# Side-chain substitutions in a minibinder for a nitrite reductase subunit

The target is the small subunit of nitrite reductase [NAD(P)H] from Bacillota.

Target sequence: MLTKIQVARLDEIDRLGARTVTIGDREVAIFRLSDGTVRALENRCPHKAGRLSEGMVCGAAVHCPLHDWKIDLNSGQVREPDHGQVTVYETEIDEKDGAIYISL

Starting minibinder: MSEEEVLKLISERLEEFNRQFRKVMERKAKKIKSPEAFLKEYIRLYEKYSKDLWEDILEKVKRQ

In silico complex, binder last:
């Protein structure tokens, strides 16, 4: 059974910014893109565990703040020449109030 | 899309970008104390990260 959890509201997240939430032992980063859409990923770079929420969003990717690895925010794939994967969580937005939900 | 609309789009997207870029660099400034070293890193990262900014703007202009 997947559980939907409200994790933020759109107006809490600047475009190109992020917000974090901790659910159990997981830290999740919620990114807002220039088009206003959101992406939710595990907040841990596979290289050296940099907090992706502290990096720079560029297009549909984020640069990890430690070694500048670029992680695709749609797929969670680390872009070449680097390698790795970050868990992506599905998101939903309630259009009435801007609440952001993730499915775990 | 008119030239005035393009200029407005550029301004809006630069404001978003610069606001978040500043937050990233404020964290790095805690670790880079030399003004010259900090400026060199600022320029390096601004150039690196802004490539996608200009591509996104161009794509939006092309669609309209």
């Amino acid at each position: 059974m997947l559980t939907k959890i409200q994790v933020a509201r759109l107006d809490e997240i600047d475009r190109l910014g992020a917000r974090t939430v901790t659910i159990g032992d997981r830290e999740v980063a919620i990114f807002r893109l220039s088009d206003g859409t959101v992406r939710a990923l595990e907040n841990r770079c596979p290289h050296k565990a940099g907090r992706l929420s502290e990096g720079m969003v560029c297009g549909a990717a984020v640069h990890c703040p430690l070694h500048d690895w670029k992680i695709d925010l749609n797929s969670g794939q680390v872009r070449e020449p680097d390698h790795g994967q970050v868990t992506v969580y599905e998101t939903e937005i309630d259009e009435k109030d801007g609440a952001i939900y993730i499915s775990l | 899309m008119s030239e005035e609309e393009v200029l407005k789009l550029i301004s809006e997207r630069l404001e978003e970008f610069n606001r978040q870029f500043r937050k990233v660099m404020e964290r790095k400034a805690k670790k880079i104390k030399s003004p010259e070293a900090f400026l060199k890193e600022y320029i390096r990262l601004y150039e690196k990260y802004s490539k996608d900014l200009w591509e996104d703007i161009l794509e939006k202009v092309k669609r309209q």

All structures and binding effects described here are computed, not measured, and the predictions may be mistaken.

## Trial 1: Asp56Glu

Asp56Glu, in the binder's second helix, is predicted to be tolerated, with no real change in affinity. The aspartate only grazes the target's Gly59, while the longer glutamate hydrogen bonds to its Ser34. Elsewhere, binder Glu16 gains a salt bridge with target Arg15, and binder Arg13 stops resting against Ser34. These changes may simply offset one another. The starting design remains the parent sequence, the one on which the next substitution is made.

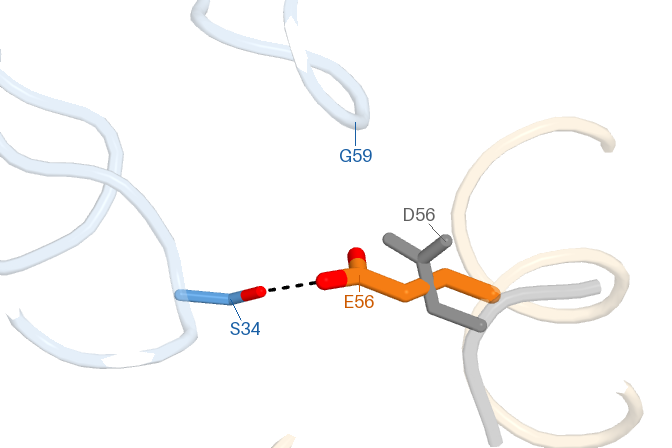
Asp56Glu near target Ser34 and Gly59, with the old side chain in gray, the new one in orange and target residues in blue. In every panel, a dashed line is a polar contact in that particular model; some don't hold up in repeat predictions, and the text doesn't count them.

## Trial 2: Phe21Gln

With Phe21Gln, in the first helix, predicted affinity falls sharply. The phenylalanine lies against the target's Met56, a natural pairing of aromatic ring and greasy, sulfur-containing side chain. The glutamine variant cannot be placed on the target with any confidence, so its contacts cannot be read. Putting a polar amide here probably removes an important hydrophobic support, and Phe21 stays.

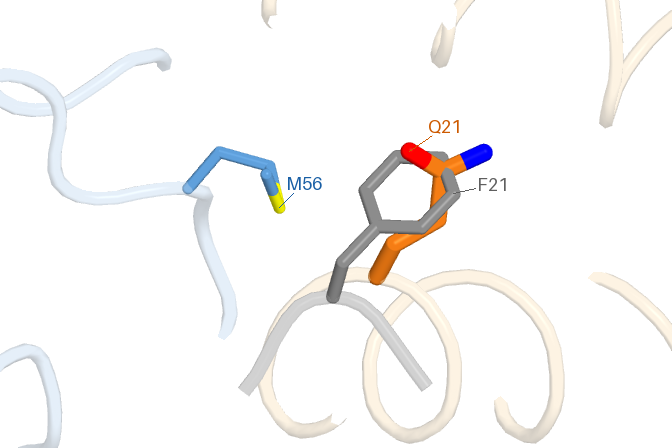
Phe21Gln beside target Met56.

## Trial 3: Glu16Arg

Glu16Arg, also in the first helix, is disfavored by the calculation. The glutamate lies along the target's Arg15 and hydrogen bonds to its Ser34. Arginine touches target Arg15 and Leu16, but gives up that bond and brings positive charge close to positive charge. Binder Arg13 also leaves Ser34, and binder Gln20 leaves target Gly17. Repulsion and extra bulk are plausible causes, and the parent sequence is unchanged.

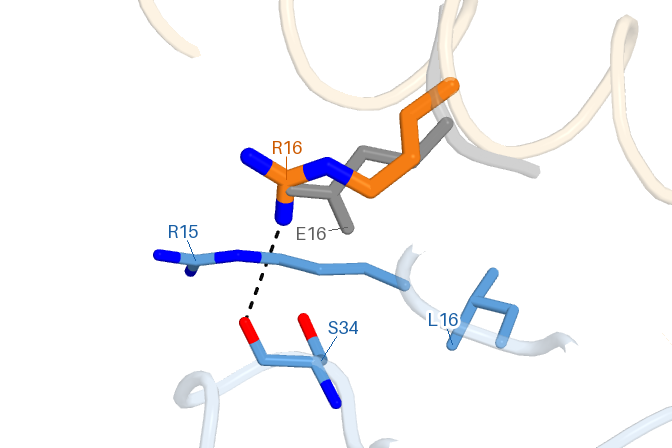
Glu16Arg with target Arg15, Leu16 and Ser34.

## Trial 4: Glu16Ala

The modelled interaction gets stronger with Glu16Ala. Alanine gives up the glutamate's hydrogen bond to target Ser34 and only brushes target Arg15 and Leu16. Binder Asp56 now bonds to Ser34 instead, while binder Lys48 no longer nestles against target Asp68.

The contacts alone do not explain the gain. A small side chain may let the helix settle more comfortably against the target, and alanine is itself a good helix former. Ala16 enters the parent sequence.

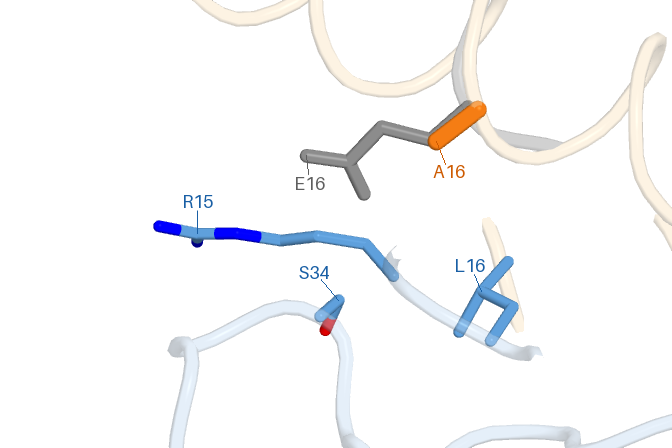
Glu16Ala with target Arg15, Leu16 and Ser34.

## Trial 5: Phe21Ile

Phe21Ile is predicted to be severely damaging. Isoleucine still touches the target's Met56, and binder Gln20 gains packing and a backbone hydrogen bond with target Val57. However, binder Lys28 loses its bond to the backbone of target Pro65, binder Tyr49 leaves target Cys58, and binder Asp52 loses its salt bridge with target Lys70.

Taken with the glutamine result, this suggests that the site needs the size and flat shape of the ring as well as its hydrophobicity. Phenylalanine is retained.

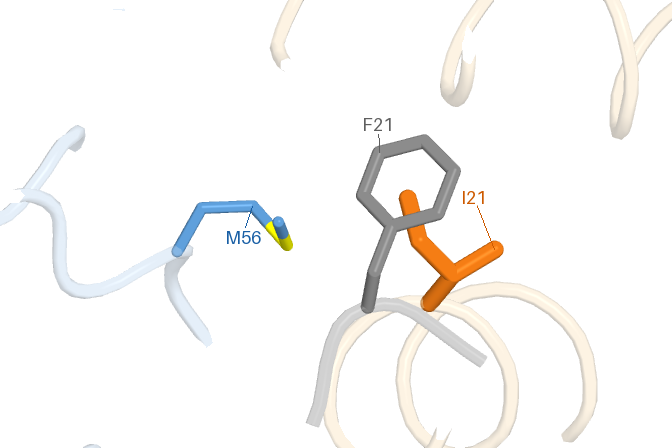
Phe21Ile beside target Met56.

## Trial 6: Tyr49Trp

Tyr49Trp, in the second helix, comes out far behind in the prediction. The tyrosine sits against target Met56, Cys58, His63 and Asp68, and hydrogen bonds to Asp68. Tryptophan keeps all of this and adds a bond to His63. Binder Asp52 also bonds to His63, and binder Lys48 settles against Asp68.

The losses lie elsewhere: binder Phe21 parts from Met56, and binder Asp56 from target Ser34. The larger ring may disturb the fit of its neighbors, so a substitution has to be judged across the whole interface. Tyr49 stays.

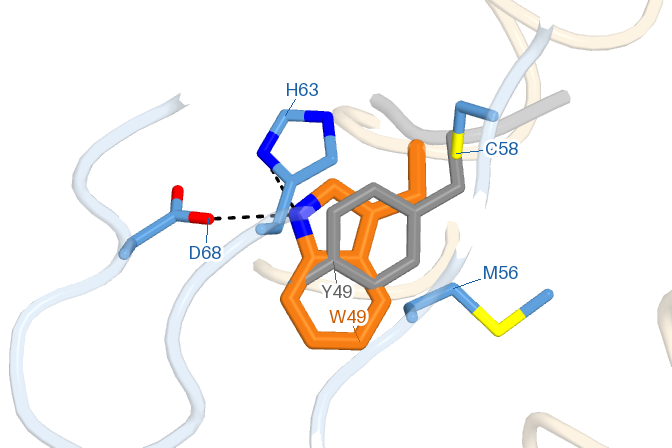
Tyr49Trp among target Met56, Cys58, His63 and Asp68.

## Trial 7: Gln20Asn

Predicted affinity falls with Gln20Asn, in the first helix. Glutamine reaches across the target's Leu16, Gly17 and Met56. Asparagine carries the same amide on a chain one carbon shorter and reaches only Leu16, while binder Asp56 loses its hydrogen bond to target Ser34. Length appears to matter at this position, and the parent sequence keeps glutamine.

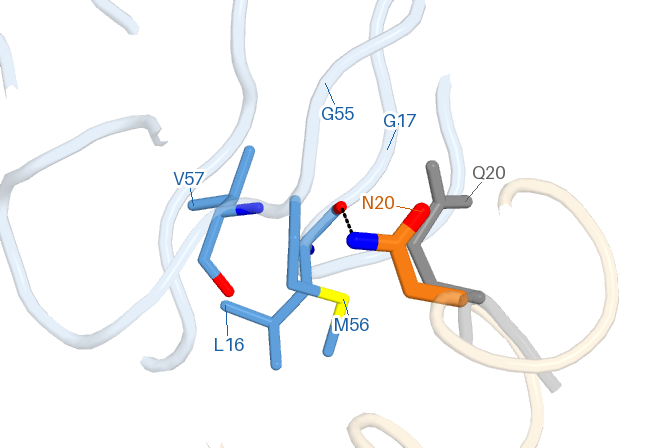
Gln20Asn near target Leu16, Gly17 and Met56.

## Trial 8: Asp52Met

Asp52Met, in the second helix, leaves the modelled interaction about as strong as before. The aspartate touches target Cys58 and forms a salt bridge with target Lys70. Methionine cannot make that bridge, but lies against target His63 as well as Cys58. The added packing seems to make up for the lost charge pair. With no clear gain, the substitution is not carried forward.

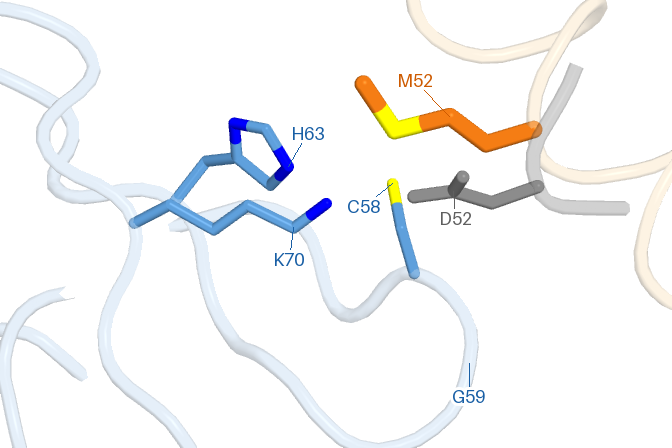
Asp52Met near target Cys58, His63 and Lys70.

## Trial 9: Val24Glu

The calculation strongly disfavors Val24Glu, in the first helix. Valine is part of the nonpolar group around the target's Met56. Glutamate abandons that contact and just skims target Glu54, another acid. Binder Lys28 also loses its bond to target Pro65, and binder Tyr49 its packing against target Asp68. A carboxylate is probably a poor replacement for a nonpolar side chain so close to the methionine, and Val24 is kept.

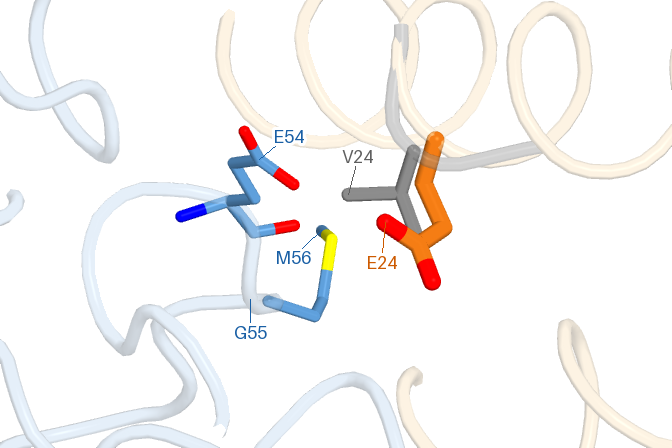
Val24Glu beside target Glu54, Gly55 and Met56.

## Trial 10: Tyr49Leu

With Tyr49Leu, the modelled interaction gets much weaker. Leucine still meets target Met56, Cys58 and His63, but loses both the packing and the hydrogen bond that tyrosine makes with target Asp68. A new salt bridge from binder Arg44 to Asp68 and a bond from binder Asp52 to His63 do not compensate. Nonpolar bulk alone seems insufficient here, so the parent sequence keeps tyrosine.

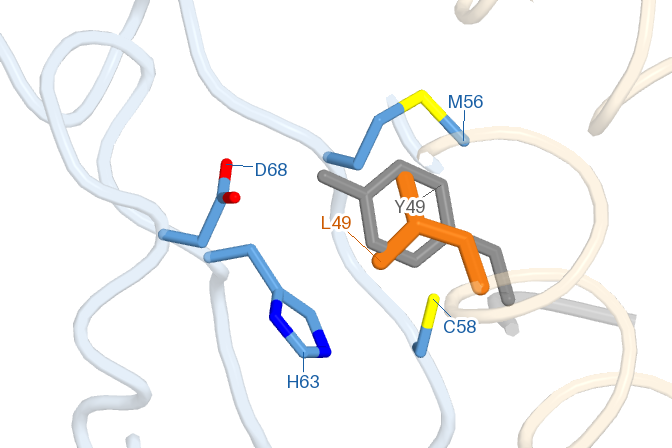
Tyr49Leu among target Met56, Cys58, His63 and Asp68.

## Trial 11: Lys28Glu

Lys28Glu, late in the first helix, is predicted to be damaging. Lysine donates a hydrogen bond to the backbone of the target's Pro65. Glutamate has no donor to offer a backbone carbonyl and finds no lasting partner on the target. Binder Asp52 gains a bond to target His63, but binder Tyr49 no longer rests against target Asp68. The lysine probably helps secure this end of the helix, and it remains.

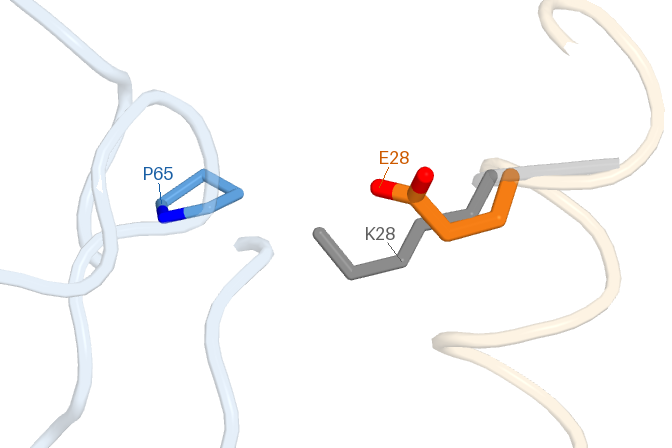
Lys28Glu near target Pro65.

## Trial 12: Gln20Arg

Gln20Arg comes out ahead in the prediction. Glutamine lies against target Leu16, Gly17 and Met56. Arginine keeps the packing on Leu16 and Met56 and adds hydrogen bonds to the backbone of target Leu16, Ser53 and Gly55, although binder Asp56 lets go of target Ser34.

Arginine's long, flexible stem ends in a group rich in hydrogen bond donors, well suited to exposed backbone carbonyls. Tying these separate stretches of the target together is the likely source of the gain. Arg20 joins Ala16 in the parent sequence.

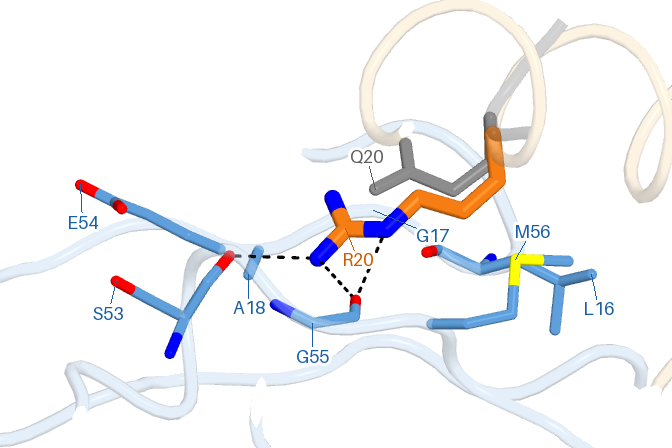
Gln20Arg with target Leu16, Gly17, Ser53, Gly55 and Met56.

## Trial 13: Asp52Glu

Predicted affinity rises with Asp52Glu. Like aspartate, glutamate touches target Cys58 and forms a salt bridge with target Lys70, but it also hydrogen bonds to target His63. On the other helix, binder Val24 gains contact with target Gly55. Methionine reached His63 at the price of the salt bridge, whereas the longer acid appears to serve both partners comfortably. Glu52 is added to the parent sequence.

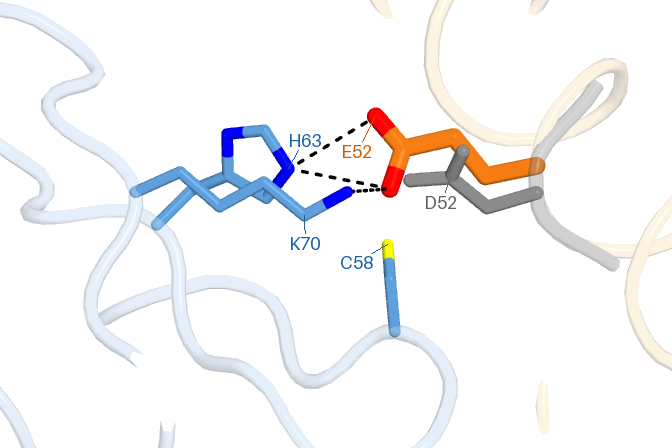
Asp52Glu with target Cys58, His63 and Lys70.

## Trial 14: Tyr49Lys

Tyr49Lys is strongly disfavored by the calculation. Lysine forms a salt bridge with target Asp68, hydrogen bonds to target His63, and lies against His63 and Met56, but loses tyrosine's packing on Cys58 and Asp68. Neighboring binder Glu52 also loses its bonds to His63 and target Lys70. A new charge pair apparently cannot repay the loss of the ring and the disruption next door. Tyr49 is retained.

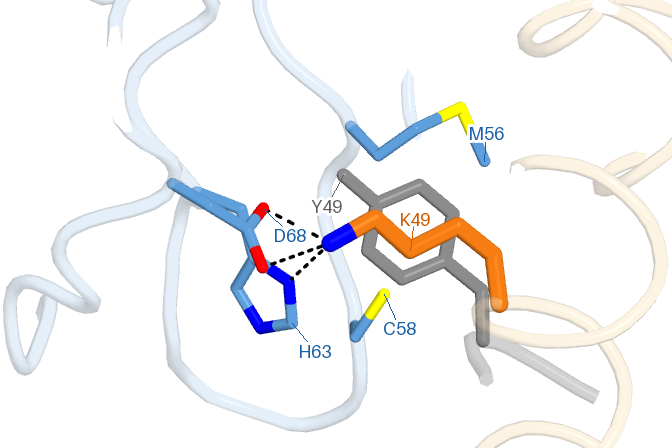
Tyr49Lys among target Met56, Cys58, His63 and Asp68.

## Trial 15: Arg20Asn

The modelled interaction weakens with Arg20Asn. Asparagine still touches target Leu16 and Met56 and bonds to the Leu16 backbone. It lacks arginine's bonds to target Ser53 and Gly55 and its contact with Gly17, and binder Val24 slips away from Gly55. As in the comparison with glutamine, asparagine seems too short to span the site. The parent sequence keeps Arg20.

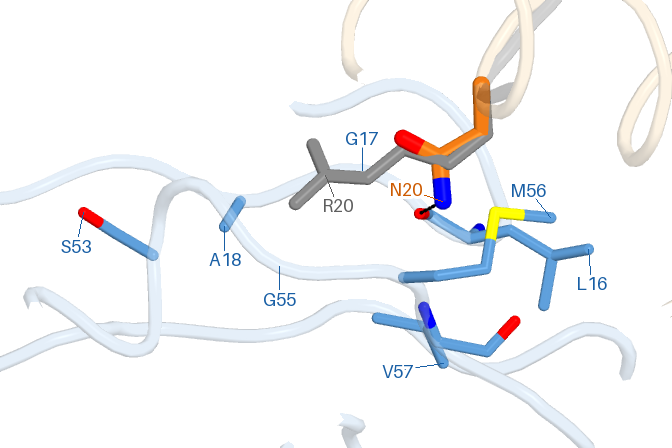
Arg20Asn with target Leu16, Gly17, Ser53, Gly55 and Met56.

## Trial 16: Arg20Tyr

For Arg20Tyr, predicted affinity falls steeply. Tyrosine covers target Leu16, Gly17, Met56 and Val57 and bonds to the backbone of Gly55, but loses arginine's bonds to Leu16 and Ser53. Binder Ala16 comes away from target Arg15 and Leu16, and binder Val24 from Gly55. The rigid ring may prop the helix off the surface, which suggests that reach must come with flexibility and suitable donors. Arginine stays.

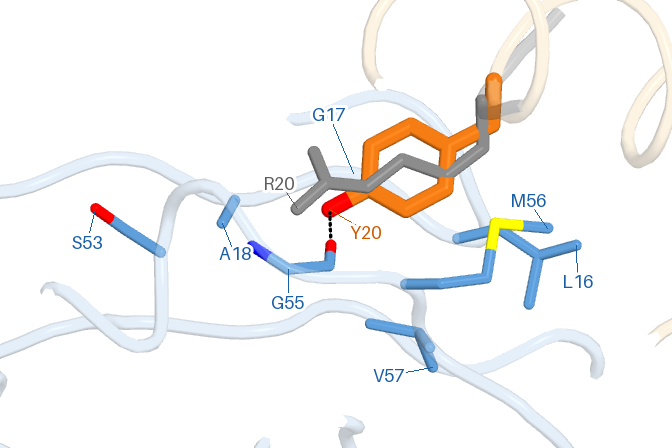
Arg20Tyr with target Leu16, Gly17, Ser53, Gly55, Met56 and Val57.

## Trial 17: Lys23Arg

Lys23Arg, in the first helix, is predicted to be tolerated without any clear benefit. The lysine forms a salt bridge with target Asp14 in the starting design, but in the present parent sequence it hardly reaches that residue. Arginine makes no persistent contact with the target. The position seems to be peripheral by now, and the substitution is not adopted.

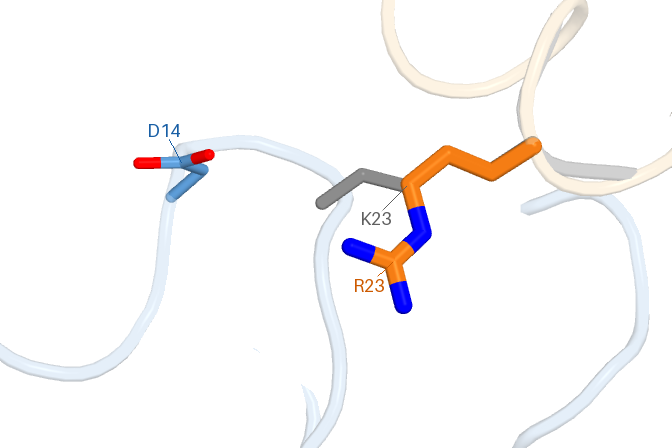
Lys23Arg near target Asp14.

## Trial 18: Tyr49Gln

Tyr49Gln comes out a long way behind in the prediction. Glutamine stays against target Met56 and Cys58 but loses tyrosine's contacts with His63 and Asp68, including the hydrogen bond. Binder Ala16 also leaves target Arg15. Together with tryptophan, leucine and lysine, this points to a site that needs both the shape of tyrosine's ring and the placement of its hydroxyl. The parent sequence is unchanged.

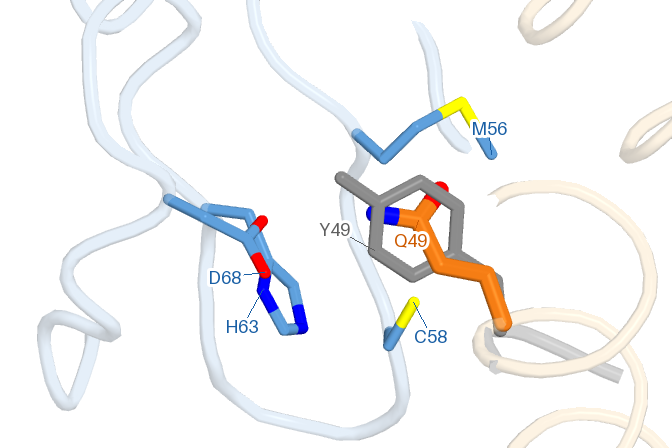
Tyr49Gln among target Met56, Cys58, His63 and Asp68.

## Trial 19: Ala16Ile

Ala16Ile is predicted to be highly damaging. In the parent sequence, alanine now fits against target Arg15 and Leu16. Isoleucine touches target Asp14 instead, and binder Val24 loses contact with target Gly55. The branched side chain probably finds too little room and shifts the helix. Since glutamate and arginine also trail alanine, small size looks like the useful property here, and Ala16 is kept.

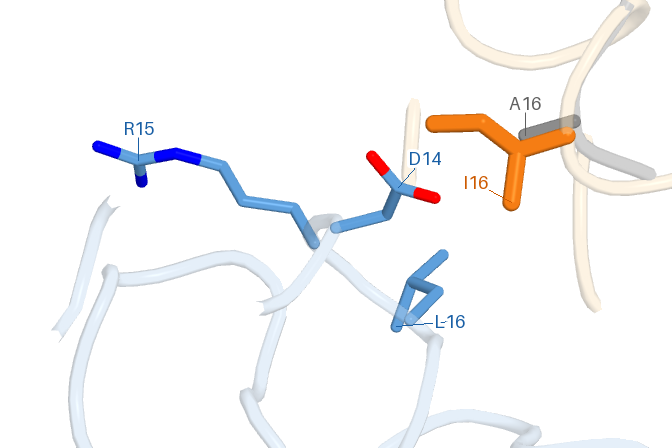
Ala16Ile near target Asp14, Arg15 and Leu16, with the old binder laid onto the new pose.

## The resulting design

The best design overall carries Glu16Ala, Gln20Arg and Asp52Glu. It comes out far ahead of the starting design in the prediction, and its interface is modelled with confidence.

Final minibinder: MSEEEVLKLISERLEAFNRRFRKVMERKAKKIKSPEAFLKEYIRLYEKYSKELWEDILEKVKRQ

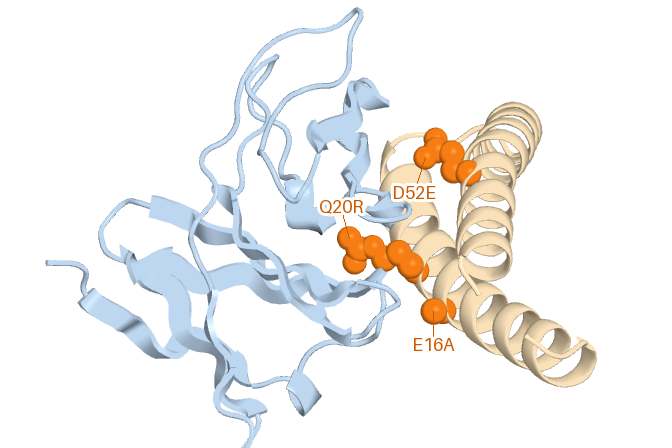
The whole final complex, with the target in pale blue, the binder in pale orange and the side chains that differ from the start as orange spheres.

## What this target wants from a binder

The predictions favor a close fit around the target's Met56, provided by binder Phe17, Arg20, Phe21, Val24 and Tyr49. Position 21 does best with its aromatic ring and position 24 with nonpolar valine instead of an acid, while Phe17 is untested. At position 49, tyrosine is favored over every alternative tried, probably because it fits among target Met56, Cys58 and His63 while bonding to Asp68.

Around this center, the calculation favors polar side chains with enough reach. Arginine at position 20 bonds to the backbone of target Leu16, Ser53 and Gly55, glutamate at 52 links target His63 and Lys70, and lysine at 28 holds the backbone of target Pro65. Position 16 does best with a small residue against target Arg15 and Leu16, while positions 23 and 56 accept the conservative substitutions tried.

The predictions argue against bulk or positive charge at position 16, a short amide or rigid ring at 20, acids at 24 or 28, and replacing the rings at 21 and 49. They also caution against trusting a new hydrogen bond or salt bridge when it comes at the expense of neighboring contacts.